Q: What is the target, and where is its site?

A: It is a toxin from Azospirillaceae, possibly just one domain. The site spans helices, strands and loops, mixing hydrophobic patches with charged side chains.

Q: Here is the target: MVRYVAPEADIAAFLRRFREAMETHGLDLWPTPKNRKFEDDTGFTKADAELLVRSLRVIDYATGPEPDDNAARSSGEVWVFGREFEGIDLYLKLKLQFSPHVGGTPSACMSFHPQEYPLKQPHWPQRVGTAPVGRKTR

And the starting minibinder: PPPPAAARNRRPQDQDDDELEASMNQALSAAERQRLWEQYLRRRYGPNGAEQDQQREPGQGPYARYYAGARQRLRRVLAA

Modelled complex:
Amino acid sequence: MVRYVAPEADIAAFLRRFREAMETHGLDLWPTPKNRKFEDDTGFTKADAELLVRSLRVIDYATGPEPDDNAARSSGEVWVFGREFEGIDLYLKLKLQFSPHVGGTPSACMSFHPQEYPLKQPHWPQRVGTAPVGRKTR
Amino acid sequence: PPPPAAARNRRPQDQDDDELEASMNQALSAAERQRLWEQYLRRRYGPNGAEQDQQREPGQGPYARYYAGARQRLRRVLAA
């Protein structure tokens, strides 16, 4: 199956908007079994997660935007990023939610846990003439 | 991508995890998601499951201390 690959400018725009929302409202890190296990295993706090998400780059992009599975109650499109932290390849699933009737947190992090399968990262850089530590599975 | 759906659907607990994630996607606030999480914990671990989770500190796993320095480095490099 061929996946849509967002242009670099669109990824950069999403990351800028996500950072702005997160700085204003904080990160909405969802309490799921995998996210909680990662937090328990590593000691990551919400503040640590916010810092790592703020540091995401266009090259970290894997997929998106993809439609939200349930657009009837929540709006926003899902974006997935991969980022390495101390030997752990992280799976990060982000969404900017729009909720005009509540003072909610639009910067959602639905997933923040180790990848179980390698992500393909189509914008991962290559050096001239050679690939550096580039992600070959991307 | 997340693990294959077939592996996630082989046990009743995996179905409950899938249902939780779908319910959380419908929630509009962090408070709603927290309530769903607490309901999940009570179903999975009994009446005290949510209370134990509320009292749990991050980093109770066996390897958390090995990441403390890395988390401090993250803060030094990325915080401005």

What kind of evidence is there?

A: Structures and binding outcomes alike are computed, not measured. Each mutant is built from the incumbent, the best design so far, and compared with it.

Q: Do the binder substitutions P3Y and L20Y damage the interface?

A: No, predicted binding benefits, and this mutant becomes the incumbent. Y3 reaches the target's D41, I88 and P114, where proline had no steady contact. L20 only grazed the target's P31 and P33, whereas Y20 rests against W30, P31 and T32. Either ring could help by covering more surface.

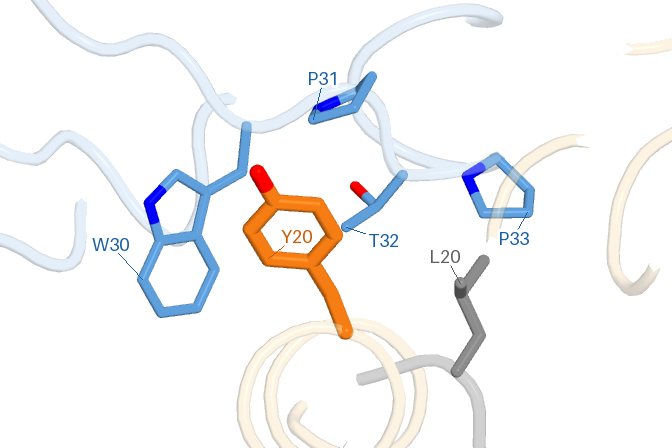
L20Y beside target W30, P31, T32 and P33, with the old side chain gray, the new orange and target residues blue. In every panel, a dashed line is a polar contact in that particular model; the text goes by what most predictions agree on, which may be fewer bonds.

Q: Does L78Y weaken or strengthen the association?

A: Neither, in the prediction, so L78 stays. On helix 4, both side chains lie against the target's L51 and S55. Tyrosine adds a backbone hydrogen bond to target R54, without evident benefit.

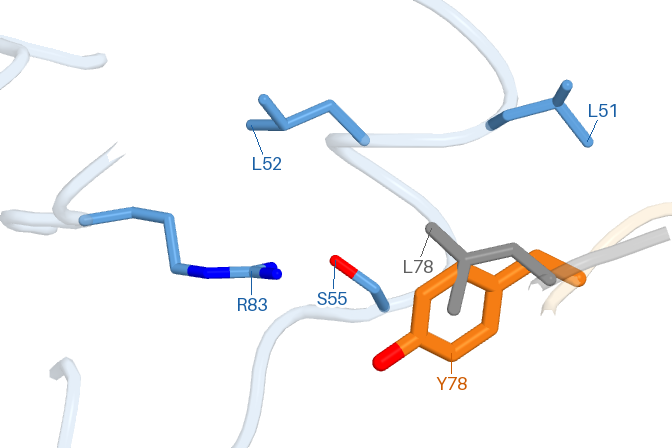
L78Y near target L51, L52, S55 and R83.

Q: L28G with W37F: keep or toss?

A: Toss; predicted binding worsens. Glycine gives up the loop leucine's contact with target R73. F37 meets the target's P31, T32, P33 and R36, where tryptophan only brushed P31. However, the binder shifts, and its Q13 leaves target Y91 and E116. This pair cannot show which substitution is responsible.

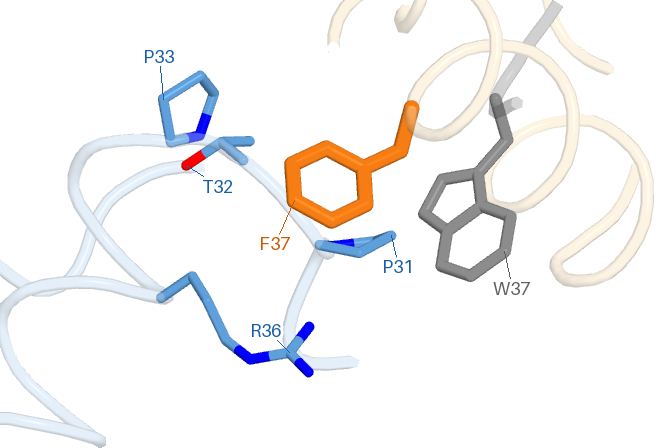
W37F with target P31, T32, P33 and R36.

Q: Assume L28G alone. Is binding predicted to drop?

A: Yes, so it is discarded. Position 28 again loses target R73, the binder moves, and its Q13 loses the same partners. Glycine may make the loop between helices 1 and 2 too flexible to hold their placement.

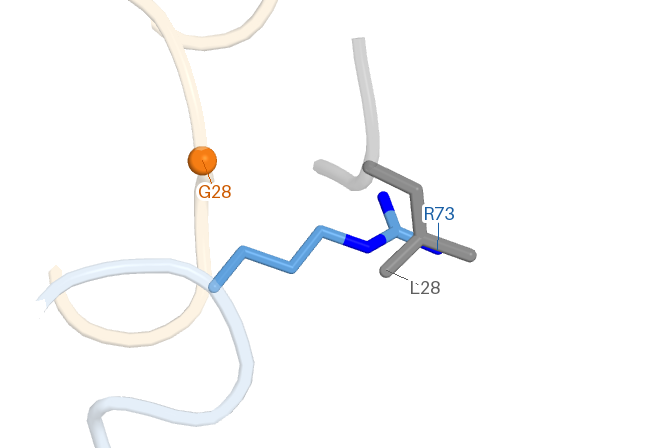
L28G beside target R73.

Q: Is binding preserved with D17S?

A: Yes, essentially, as modelled, though D17 stays. This helix 1 aspartate forms a salt bridge with target K93 and a hydrogen bond to S111. Serine still touches target W30 and M110 and hydrogen-bonds to K93, so a small polar group seems sufficient.

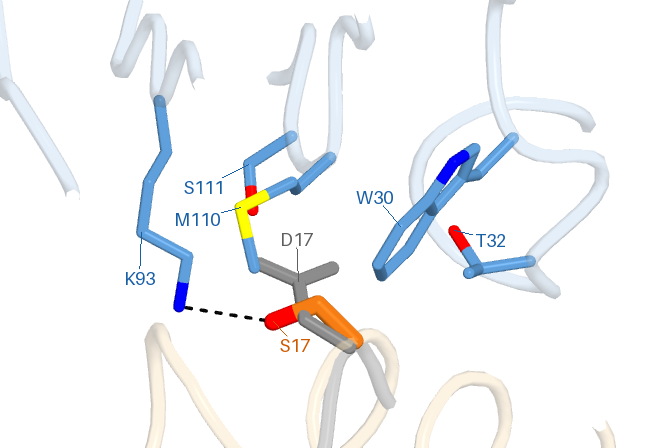
D17S among target W30, T32, K93, M110 and S111.

Q: Would L28V with A30V harm the interface?

A: Yes, predicted binding suffers, and both are dropped. V28 touches target H101 instead of R73, while position 30 remains at the fringe. The binder shifts, again detaching its Q13 from target Y91 and E116. That echoes L28G, although A30V may contribute.

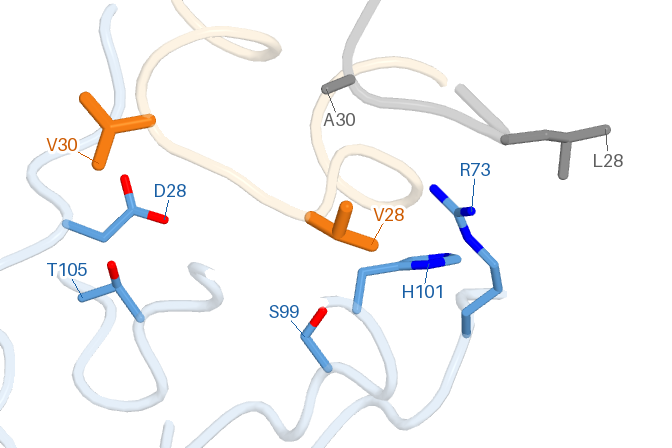
L28V and A30V near target D28, R73, H101 and T105.

Q: Do D14F and Y67H weaken or strengthen the association?

A: They weaken it greatly in the prediction, leaving no reliable pose, so neither is kept. Binder D14 bonded to the target's Y91 and K93 through a carboxylate that phenylalanine lacks. Binder Y67 lay against target T42, E86 and I88, which a smaller, more polar histidine may cover poorly. Either loss could matter.

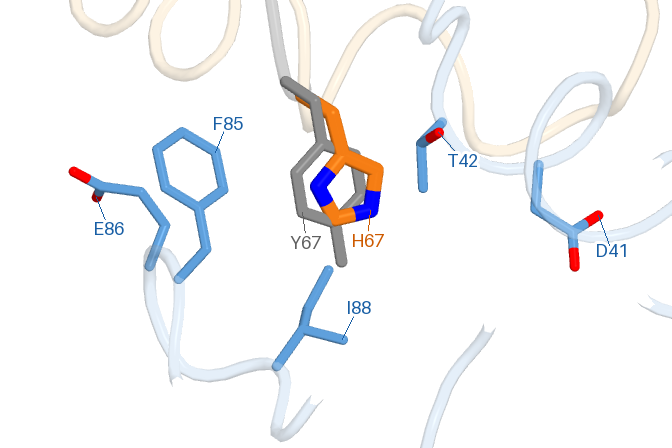
Y67H with target D41, T42, F85, E86 and I88.

Q: Q13N with N25W: keep or toss?

A: Toss; predicted binding is far worse, with no trustworthy placement. Binder Q13 nestled against target Y91, E116 and Y117 and hydrogen-bonded to the E116 backbone; asparagine may fall short. Binder N25 only skimmed the target's N70 to S74 stretch, where tryptophan might not fit. Their effects cannot be separated.

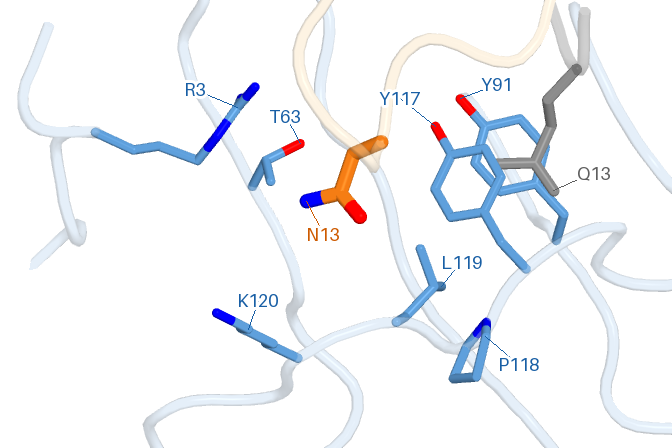
Q13N near target T63, Y91 and Y117.

Q: Assume W37F by itself. Is binding predicted to drop?

A: No, it is predicted to rise, making a new incumbent. On helix 2, phenylalanine settles against target P31, which tryptophan only brushed, and binder L74 gains target L52. The smaller ring may seat better on the proline. The earlier paired loss now points to L28G.

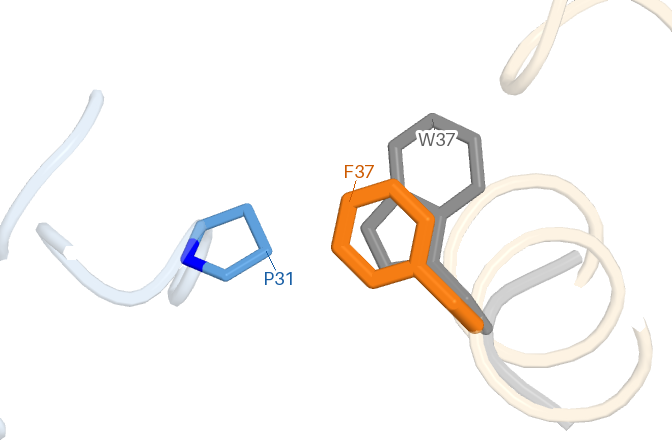
W37F beside target P31.

Q: Is binding preserved with R44H?

A: Yes, the prediction is level, and R44 stays. Histidine keeps little of arginine's contact with target P33, and binder R56 loses a hydrogen bond to the target's R36 backbone. Neither contact seems essential.

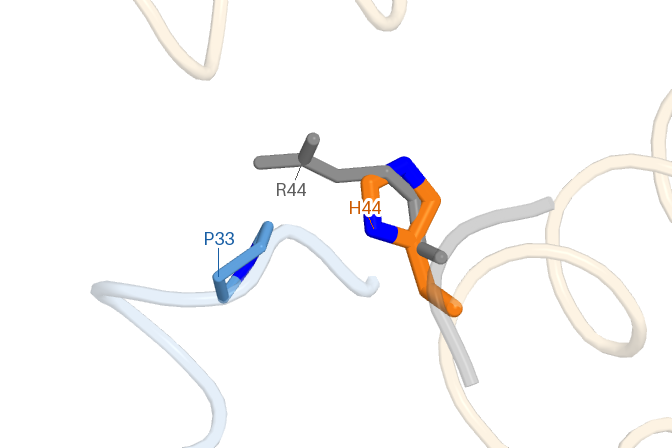
R44H beside target P33.

Q: Do E21Y and R44L damage the interface?

A: Yes, severely in the prediction: no dependable pose remains, and both are rejected. Binder E21 touched target W30 and paired with K95, despite the like charge of nearby D68. Tyrosine cannot form that salt bridge. Since position 44, beside target P33, tolerated histidine, E21Y is the likelier cause, but leucine is untested alone.

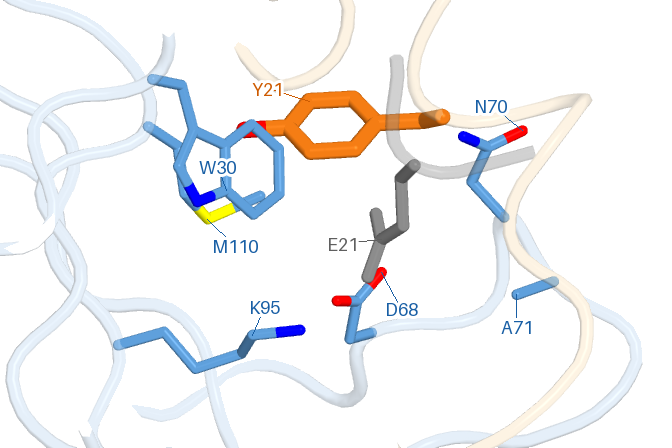
E21Y near target W30, D68 and K95.

Q: Do Q13L and D16P weaken or strengthen the association?

A: They weaken predicted binding sharply and are discarded. L13 still touches target Y91, E116 and Y117 but loses glutamine's hydrogen bonds. P16 gives up aspartate's hold on target T32, P33 and K34, and proline may distort helix 1. The binder shifts, breaking its D14 salt bridge to target K93. Either substitution could be responsible.

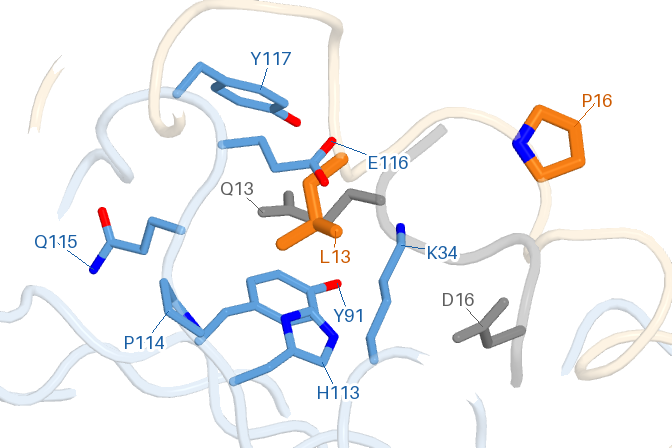
Q13L and D16P with target K34, Y91, E116 and Y117.

Q: D16G with R33E: keep or toss?

A: Toss; predicted binding falls steeply, and no convincing pose emerges. Glycine removes the side chain that met target T32 to K34. Binder R33 formed a salt bridge with target D28, which glutamate would tend to repel. Both explanations are plausible.

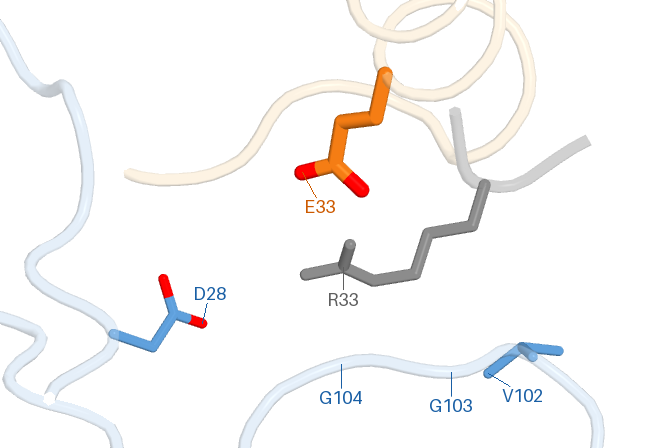
R33E near target D28, V102, G103 and G104.

Q: Assume L78D. Is binding predicted to drop?

A: No, it is predicted to stay level, so leucine remains. Aspartate keeps the contact with target L51 and adds a salt bridge to R54. With tyrosine also tolerated, this looks like an undemanding edge position.

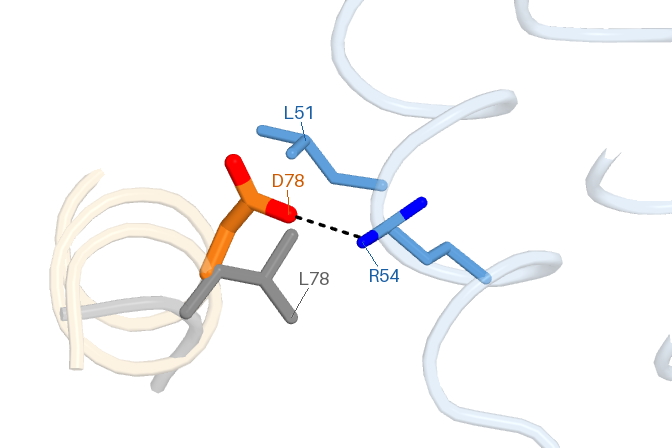
L78D beside target L51 and R54.

Q: Is binding preserved with Y63R?

A: Preserved and improved, as predicted, so this becomes the incumbent. Tyrosine on helix 4 hardly reached target D41; arginine lies against it and forms a salt bridge, apparently outweighing repulsion from target K37. Binder R8 also gains a salt bridge to target D69, which may contribute.

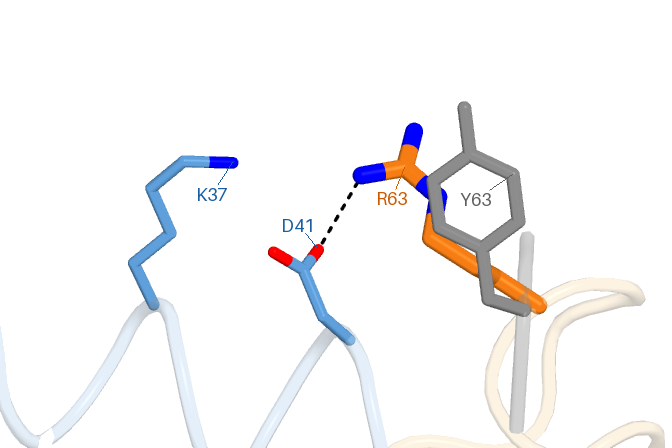
Y63R beside target K37 and D41.

Q: Would D17P with Y40V harm the interface?

A: Yes, predicted binding suffers badly, with no credible pose, and both are dropped. Unlike serine, proline at 17 offers no polar side chain to target K93 and may kink the helix. Valine removes the binder ring that rested on target P31. Neither effect is isolated.

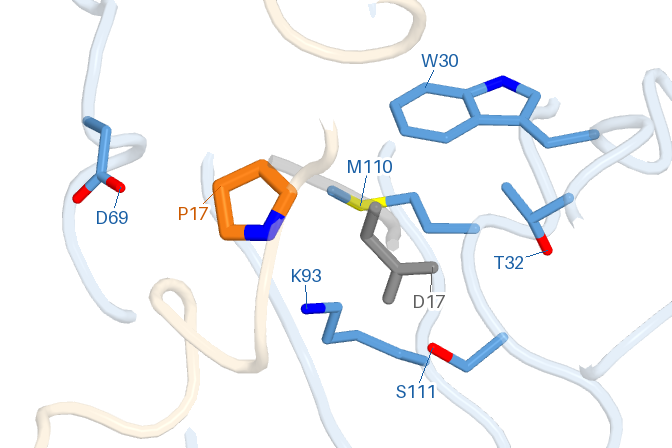
D17P among target W30, K93, M110 and S111.

Q: Does L28G weaken or strengthen the present incumbent's association?

A: It weakens predicted binding greatly, so L28 stays. Here leucine and glycine both merely graze target H101 and V102, so direct contacts do not explain it. The binder shifts and its R8 loses target D69, consistent with leucine supporting the binder's own shape.

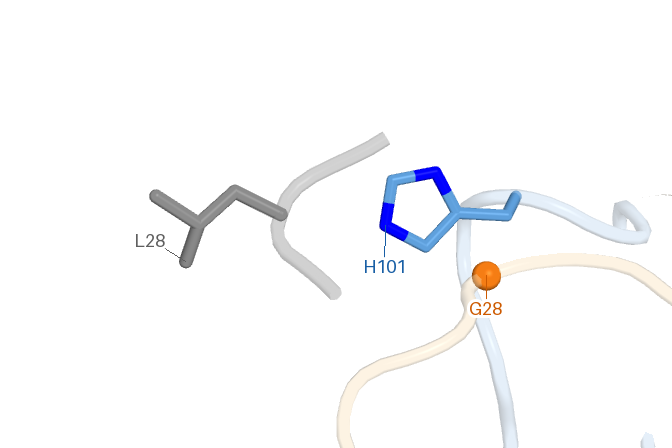
L28G beside target H101.

Q: Which design is best overall?

A: The one carrying P3Y, L20Y, W37F and Y63R. Its predicted binding is far better than the start's, with a confidently modelled interface, although its Y3 no longer shows a steady target contact.

Its sequence is: PPYPAAARNRRPQDQDDDEYEASMNQALSAAERQRLFEQYLRRRYGPNGAEQDQQREPGQGPRARYYAGARQRLRRVLAA

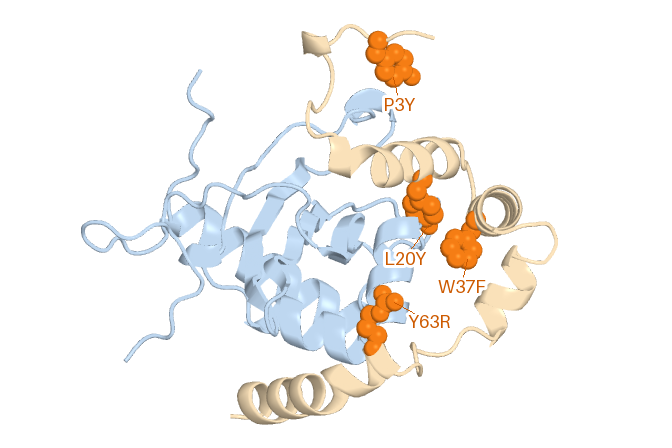
The final complex, with the target pale blue, the binder pale orange and side chains that differ from the start as orange spheres.

Q: What does this target want from a binder?

A: The predictions favor aromatic rings at binder positions 20, 37 and 40 around target P31, with phenylalanine preferred to tryptophan at 37. They favor a polar helix 1 face: Q13 against target Y91, E116 and Y117, D16 by K34, and acids at 14, 17 and 21 facing K93 and K95, though serine serves at 17. Apart from that serine, the evidence on this face comes from paired substitutions.

Binder arginines suit the target's acids, as with R63 at D41, R33 at D28, and the untested R71 and R75 at D48. Binder Y67 and L74 cover hydrophobic surface around target I88 and F44. Position 78 is permissive, and 44 accepts histidine. The predictions argue against glycine in place of binder L28 and, less conclusively, against prolines in helix 1, stripping its polar contacts, or an acid facing target D28.